The target was an ACT domain-containing protein from Thermoproteota, possibly a single domain of it: MAAQGIGIYVIEVSAFNGMDAIMRLSNMARRAKLEYRNISASFDGRVVRMRIEAVGEEKEVRWLAAKMERMPEVYAVAAKRLS

The starting antibody Fv, numbered sequentially along its heavy (H:) and light (L:) chains, was: VH: QVQLQESGPGLVKPSETLSLTCTVSGGSISSGKDFWGWIRQPPGKGLEWIGSISHRGYTAYNPSLKSRVTISVDTSKNQFSLKMNSMTAADTAVYYCARAVLYLIPGPGLRFVHAFAYWGQGTLVTVSS VL: QSALTQPPSVSGAPGQRVAISCTGSSATIGDFNPVHWYQQLPRTAPKLLIYGNSNRPSGVPDRFSGSQSGTSASLVITGLQPEDEADYFCQSSESLGLIQVFGTGTKVTVL

The predicted pose of the binder on its target:
């Protein structure tokens, strides 16, 4: 199935270059056609994991996750439907 | 068709530095978003990840080894290397280089994961006086 | 650093089912810390068998399956064959996916 309608998703993305990565990831998230419930970040040394709770269409979540994965600093990306 | 081959000395004296090179053929280190790793296995024992490197030079190291390990990449030679200082008898092992390939996991949502899909044949390094 | 715990050995007769557990913690196994499995035949390099908890690379028979629940993962071999006699290692990550961690290894014996 292509689209699942509107859902609640969590996106987690892990990257090198901590704060610089957060800035670029946030800019990508701002451009997506999604509504955001929560955005948080956790640091471990020079790496960061950014967690994004978004409401919207699955295809837009997939687009955002794929866009983030193409960043050189990003080494892990996952998106999961919550509801 | 990617192939990896370890090269370097098979015998290292205690306290000296191990230097290994992995030569990659059948594909380019600089294409894609793969990680290039070193994993070792003492004879008769399990696998221990040493560290990994991206083609852009981002590194990650096993915390228990980090103080004495350096991994580097030379994309022009399509090679990546391991240096490990202060070798002891406990470091005797088969050393593998490996390619952690980026996979897209099918299903609802989207997940990109790295898994070590390609391995070299391994090279035994013995630490002995 | 955390290890992933596996039973040291399991055994089965040809045609039977065996299961190998991989036990971690919330730091090493969970929704965003997928588990991979490797088969290592005697005197050979490991081979990727399962990635992302349950996905088989091309060329891996469907009698190998993987799953993850809570902080544990499982590899199941059905229709056990003599060539399945090997060591099996799980692998996941910690520290926000940066640090790779292998399981302790399980020897599968075909009786």
């Amino acid at each position: 199935m292509a689209a699942q309608g509107i859902g609640i998703y969590v996106i987690e993305v892990s990257a090198f270059n901590g704060m610089d990565a957060i800035m670029r990831l946030s800019n990508m998230a701002r451009r997506a056609k999604l509504e955001y419930r929560n955005i948080s970040a956790s640091f471990d040394g020079r790496v960061v994991r950014m967690r994004i709770e978004a409401v919207g269409e699955e295809k837009e979540v997939r687009w955002l996750a794929a866009k983030m994965e193409r960043m050189p600093e990003v080494y892990a990306v996952a998106a999961k439907r919550l509801s | 068709q990617v192939q990896l081959q370890e090269s370097g000395p098979g015998l290292v004296k205690p306290s000296e530095t191990l230097s290994l090179t992995c030569t990659v053929s059948g594909g380019s280190i600089s294409s894609g978003k793969d990680f290039w790793g070193w994993i070792r296995q003492p004879p008769g024992k399990g696998l221990e990840w040493i560290g990994s490197i991206s083609h852009r030079g981002y590194t990650a190291y096993n915390p228990s080894l980090k103080s004495r390990v350096t991994i580097s990449v030379d994309t022009s030679k399509n090679q990546f290397s391991l240096k490990m200082n202060s070798m002891t008898a406990a470091d005797t092992a088969v050393y593998y280089c490996a390619r952690a390939v980026l996979y897209l996991i099918p299903g609802p949502g989207l997940r990109f994961v790295h898994a070590f899909a390609y391995w070299g044949q391994g090279t035994l390094v013995t630490v002995s006086s | 650093q955390s290890a992933l715990t596996q039973p040291p050995s399991v055994s089965g007769a040809p045609g039977q089912r065996v299961a190998i557990s991989c036990t971690g913690s919330s730091a090493t196994i969970g929704d965003f810390n997928p588990v991979h499995w490797y088969q290592q035949l005697p005197r050979t390099a490991p081979k990727l068998l399962i990635y992302g908890n349950s996905n088989r690379p091309s060329g891996v028979p469907d009698r190998f399956s993987g799953s993850q629940s809570g902080t544990s993962a499982s590899l199941v071999i059905t229709g056990l064959q003599p060539e399945d006699e090997a060591d099996y290692f799980c692998q996941s990550s910690e520290s926000l996916g940066l640090i790779q961690v292998f399981g302790t290894g399980t020897k599968v014996t075909v009786l």

All structures and effects on binding reported here were computed, not measured.

In round 1, L:G97F/L:L98M was predicted to weaken binding relative to the starting design, the initial baseline. In CDR-L3, L:G97 had grazed target residues R49 and Y75, while L:L98 packed against F16, V47 and Y75. The variant could not be placed reliably on the target; a phenyl ring may have crowded the space left by glycine.

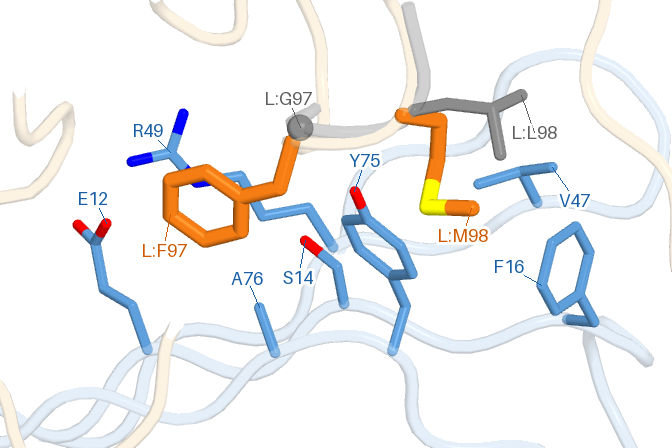
L:G97F/L:L98M near F16, V47, R49 and Y75, with old side chains gray, new ones orange and target residues blue. Throughout, dashed lines are the polar contacts of just the one model drawn; the discussion ignores those that don't recur across predictions.

Round 2, L:L96P/L:G97T, gave a large predicted loss. L:L96 had packed on D44, V48 and R49, and its backbone had hydrogen-bonded to S14, R49 and Y75. No dependable binding geometry emerged. Proline, which lacks an amide hydrogen, and the branched threonine could each have disturbed this backbone arrangement.

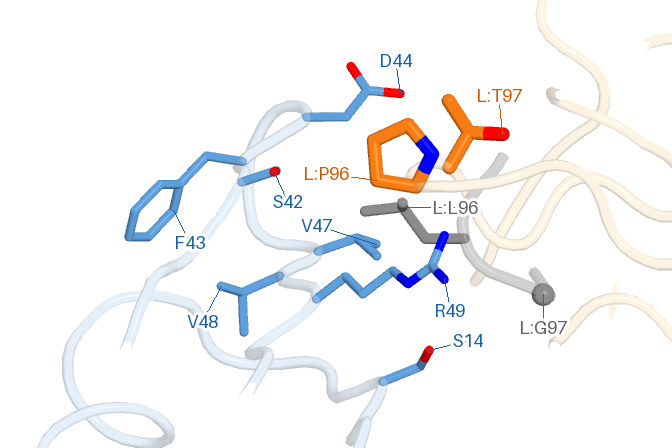
L:L96P/L:G97T with S14, D44, V48 and R49.

In round 3, H:F112R/L:F32H was predicted to be severely damaging. H:F112 in CDR-H3 had rested on helix residues A66 and E69 and strand residue V77, also pairing with the V77 backbone. L:F32 in CDR-L1 had covered E12 and A78. The variant's position was uncertain, but a charged arginine plausibly suited the largely nonpolar site around H:112 poorly.

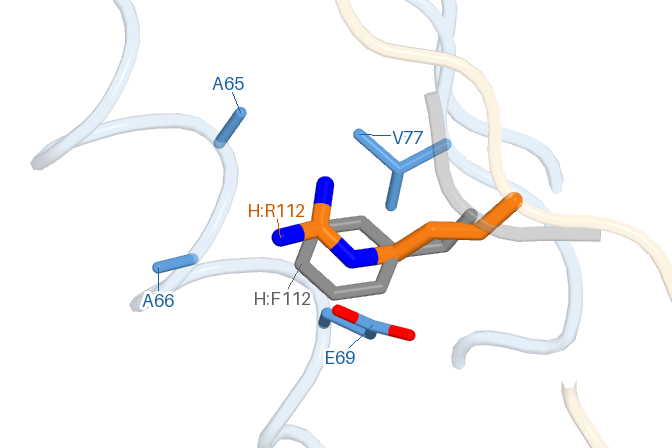
H:F112R with A65, A66, E69 and V77.

H:Y58N/H:L110I, in round 4, was predicted to be tolerated, leaving the baseline in place. In CDR-H2, asparagine kept the tyrosine's packing on F16 but lost its E73 contact and N17 hydrogen bond. In CDR-H3, isoleucine retained R62 and the backbone bond to A79 while releasing A65 and A66. The H:Y58 ring therefore appeared dispensable here.

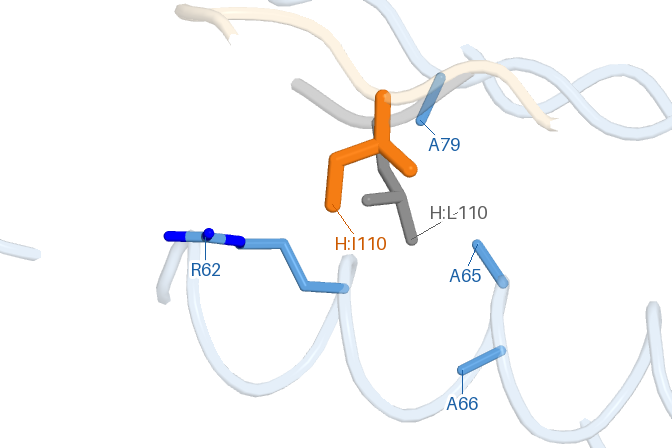
H:L110I with R62, A65, A66 and A79.

The predicted effect of H:L110W/L:G97F in round 5 was negative. The contacts of H:L110 with the helix and A79 could not be compared, because the new complex was poorly defined. Tryptophan may have been too large, although L:G97F, shared with round 1, could equally have been responsible.

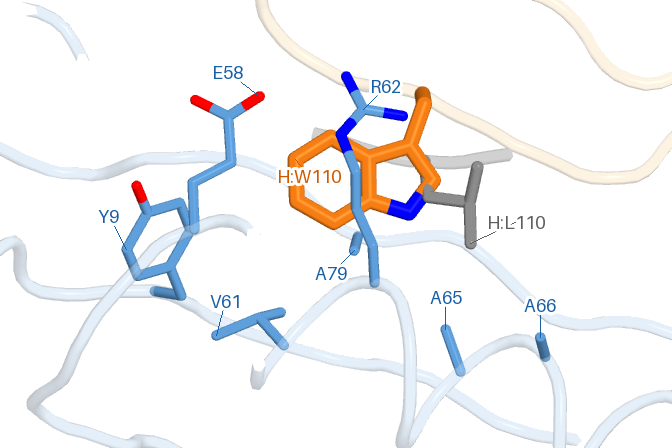
H:L110W with V61, R62, A65, A66 and A79.

Round 6, L:D31T/L:L96W, left predicted binding about unchanged. Threonine replaced the CDR-L1 salt bridge to K80 with simple packing. Tryptophan extended the leucine's footprint to S42, F43 and V47, but of the backbone hydrogen bonds it kept only that to S14. Broader packing may have offset the polar losses.

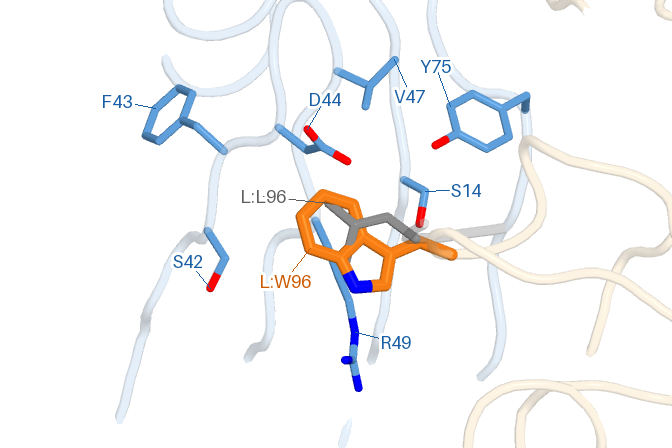
L:L96W with S14, S42, F43, D44, V47 and R49.

For L:F32N/L:L96Y in round 7, neither gain nor loss was predicted. Asparagine hydrogen-bonded to E12 instead of packing on E12 and A78. Tyrosine still lay against D44 and R49, with backbone bonds to S14 and Y75. The surface near E12 thus seemed to accept polar as well as aromatic partners.

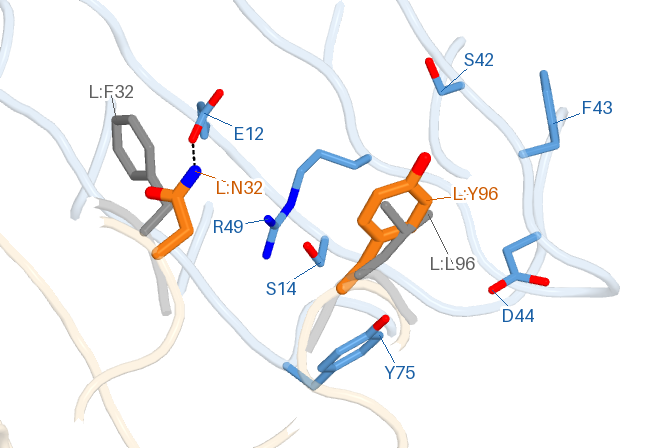
L:F32N/L:L96Y with E12, S14, D44, R49 and Y75.

In round 8, H:G107P/L:F32T was predicted to be tolerated. The backbone hydrogen bonds from H:G107 and H:G109 in CDR-H3 to R62 disappeared, and proline only brushed E58. Threonine, shorter than phenylalanine, scarcely reached E12. Neither the R62 bonds nor the L:F32 ring appeared essential.

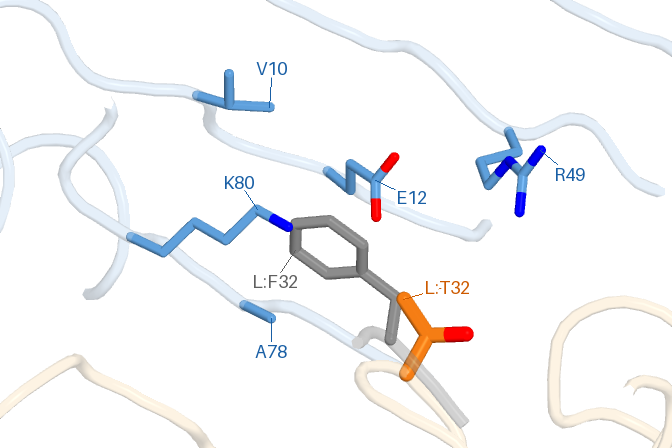
L:F32T with E12, R49, A78 and K80.

The round 9 variant, H:H114L/L:L98Y, was expected to be a weaker binder. Leucine could not reproduce the hydrogen bond from H:H114 in CDR-H3 to the Y75 backbone, and tyrosine added bulk where L:L98 had met F16, V47 and Y75. Without a credible model of the complex, the cause remained open.

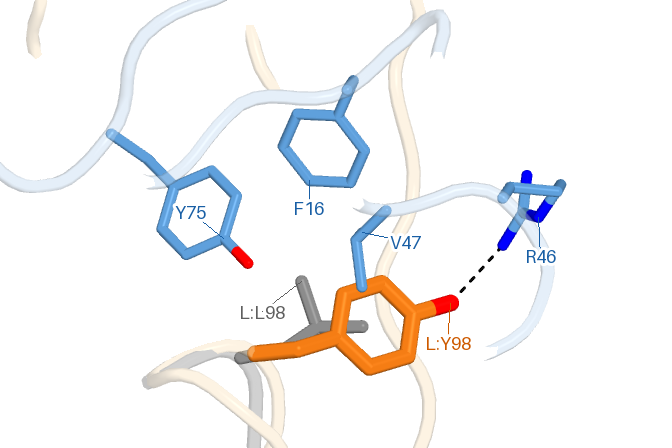
L:L98Y with F16, R46, V47 and Y75.

H:L102T/L:L96G, in round 10, had little predicted effect. In CDR-H3, threonine gave up most of the leucine's packing on E69. Glycine removed the side-chain packing of L:L96 and retained only the backbone bond to S14, while H:F35 lost contact with F16. The contacts did not explain why so much could be lost at so little cost.

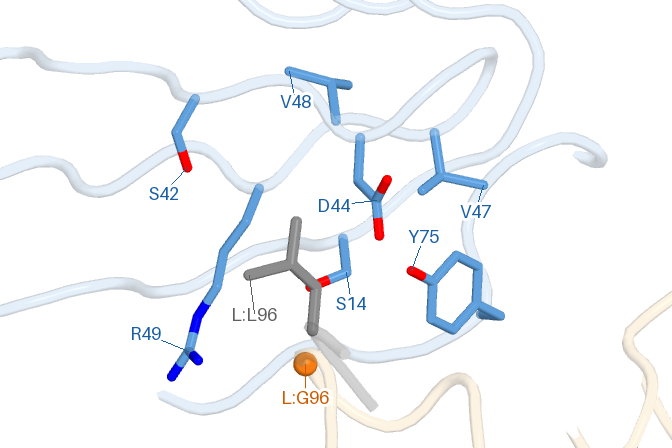
L:L96G with S14, D44, V48, R49 and Y75.

In round 11, H:Y58S/H:F112L was predicted to weaken binding greatly. It removed the rings that had packed on F16 and E73 and on A66, E69 and V77, and no reliable complex was obtained. Since H:Y58N had been tolerated, the loss of the ring at H:112 was the likelier cause, though it was not tested alone.

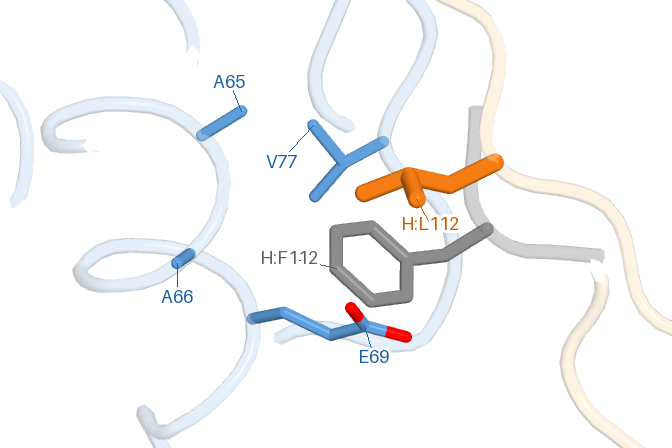
H:F112L with A65, A66, E69 and V77.

Round 12, H:L110F/H:F112Y, produced a predicted gain and became the baseline. Phenylalanine kept R62 and A65, released A66, and added packing on V61 and A79. Tyrosine preserved the earlier ring's contacts and added A65. Backbone pairing with A79 and V77 persisted, although H:G107 and H:G109 lost their bonds to R62. Together, the rings probably covered the small nonpolar side chains between helix and strand more fully.

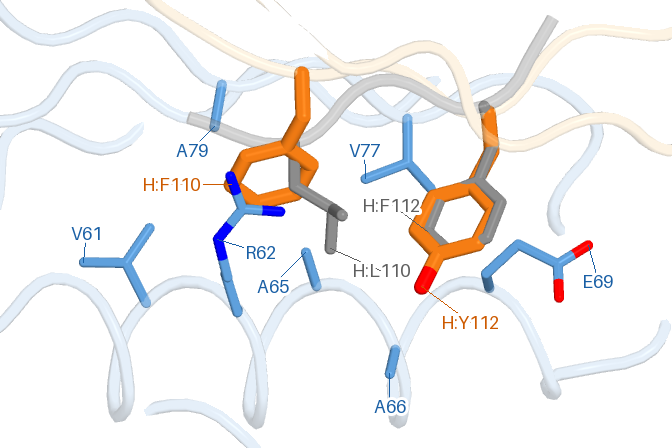
H:L110F/H:F112Y with V61, R62, A65, A66, E69, V77 and A79.

In round 13, H:F110L/L:L98I was predicted to be damaging relative to this new baseline. The restored leucine packed only on R62, though it kept the A79 backbone bond, and H:Y112 lost its packing on V77. Isoleucine exchanged F16 for S14, and neighboring L:L96 lost its backbone bonds to R49 and Y75. Either loop could have accounted for the decline.

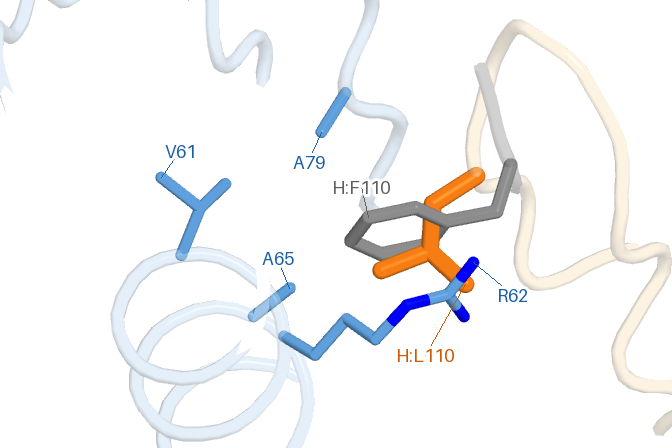
H:F110L with V61, R62, A65 and A79.

Predicted binding held steady with H:F110I/L:L98H in round 14. Isoleucine gave up V61 but retained R62, A65 and A79. Histidine traded F16 for D44, while H:A60 picked up F16 and H:H114 engaged Y75. An aromatic residue was thus not obligatory at H:110, although these new contacts may have compensated.

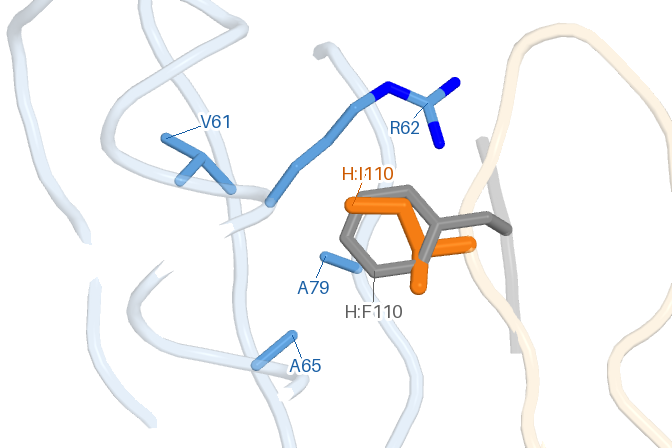
H:F110I with V61, R62, A65 and A79.

Round 15, H:L102E/L:G97A, resulted in a predicted loss. Glutamate packed on E69 as leucine had, but brought a like charge close to it, and the salt bridge from H:K33 in CDR-H1 to E69 disappeared. Alanine, like glycine, made only glancing contact. Repulsion was a plausible cause, but a backbone penalty for replacing L:G97 could not be excluded.

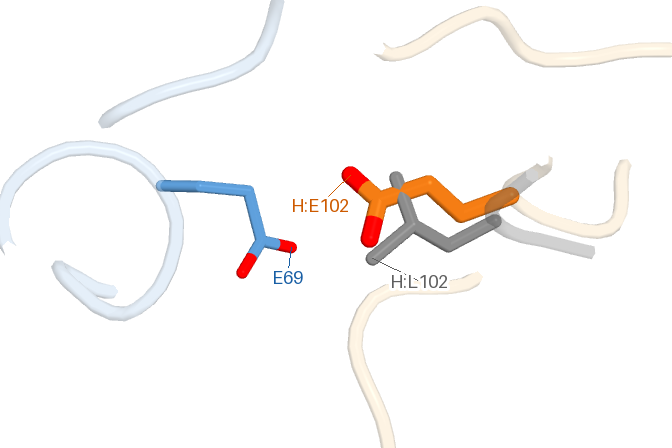
H:L102E beside E69.

In round 16, L:F32R/L:L98M was predicted to be tolerated. Arginine left A78 and formed a salt bridge with E12, but approached the positive R49 and R51, so attraction and repulsion may have balanced. The L:D31 bridge to K80 was lost. Methionine kept F16 and V47 but not Y75, and its acceptance here pointed to L:G97F as the liability in round 1.

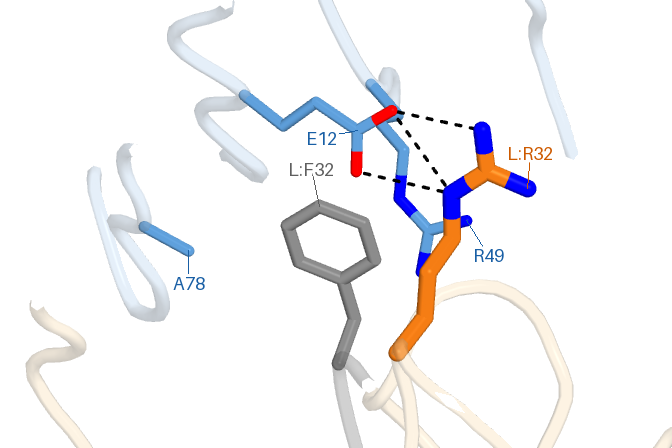
L:F32R with E12, R49 and A78.

The round 17 variant, H:Y112H/L:L98E, was expected to be a much weaker binder. Its placement on the target was unresolved. Histidine offered a smaller, more polar ring to A65, A66, E69 and V77, while glutamate put a charge against the hydrophobic F16, V47 and Y75. Either mismatch might have sufficed.

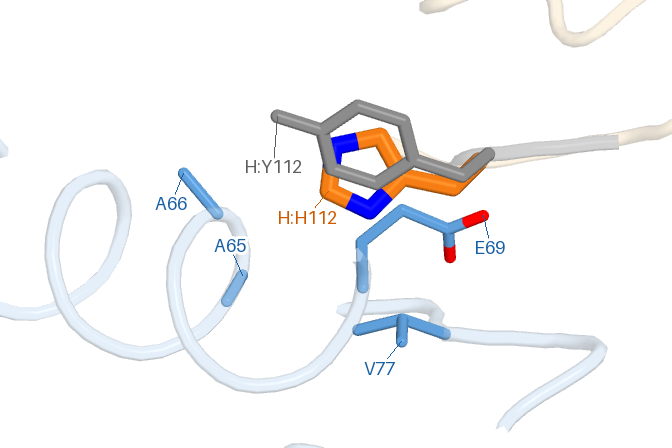
H:Y112H with A65, A66, E69 and V77.

In round 18, H:R56S/H:G109V was predicted to strengthen binding and was carried forward. Glycine had only skimmed A79 and K80, whereas valine packed on K80, presumably along its aliphatic stem. In CDR-H2, serine gave up most of the arginine's contact with P72, and H:K33 lost its E69 salt bridge and P72 packing. The valine contact offered a possible explanation, but the substitutions were not separated.

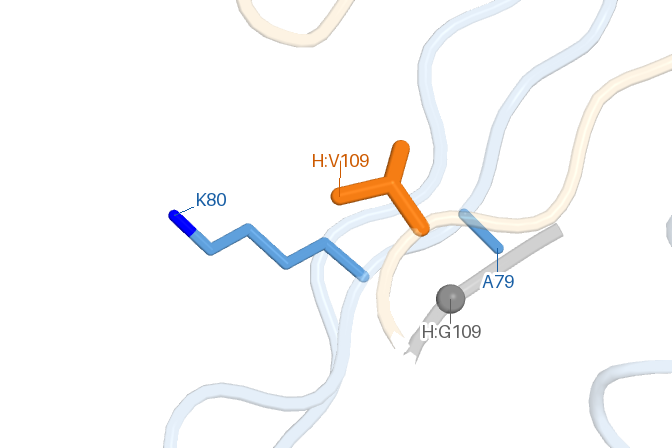
H:G109V with A79 and K80.

The best design combined H:R56S/H:G109V/H:L110F/H:F112Y with the original light chain. It was expected to be a much stronger binder than the start, with moderate confidence in the modelled interface.

Its sequence was: VH: QVQLQESGPGLVKPSETLSLTCTVSGGSISSGKDFWGWIRQPPGKGLEWIGSISHSGYTAYNPSLKSRVTISVDTSKNQFSLKMNSMTAADTAVYYCARAVLYLIPGPVFRYVHAFAYWGQGTLVTVSS VL: QSALTQPPSVSGAPGQRVAISCTGSSATIGDFNPVHWYQQLPRTAPKLLIYGNSNRPSGVPDRFSGSQSGTSASLVITGLQPEDEADYFCQSSESLGLIQVFGTGTKVTVL

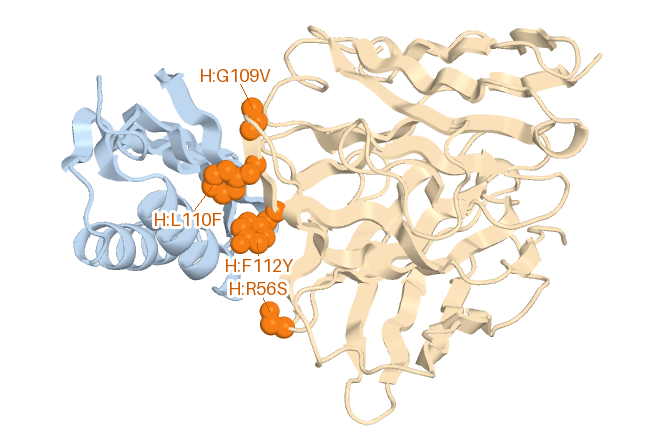
The final complex, with the target pale blue, the binder pale orange and side chains differing from the start as orange spheres.

Overall, the predictions favored a CDR-H3 that paired its backbone with V77 and A79 and laid hydrophobic side chains against the adjacent helix. They favored tyrosine or phenylalanine at H:112, phenylalanine or isoleucine at H:110, and valine at H:109 alongside serine at H:56. Supporting contacts came from H:K33, bonded to the backbone of E69, M71 and V74, and from H:F35 and L:L98 on F16 and Y75. The L:L96 backbone bonded to S14 even as its side chain ranged from glycine to tryptophan, and L:32 accepted varied chemistry.

The predictions disfavored variants with arginine, leucine or histidine at H:112, any tested replacement of L:G97, proline at L:96, or glutamate at H:102 or L:98. Variants carrying H:L110W, H:H114L/L:L98Y or H:F110L/L:L98I also fared worse. Because every substitution was tested in a pair, these preferences remained inferences.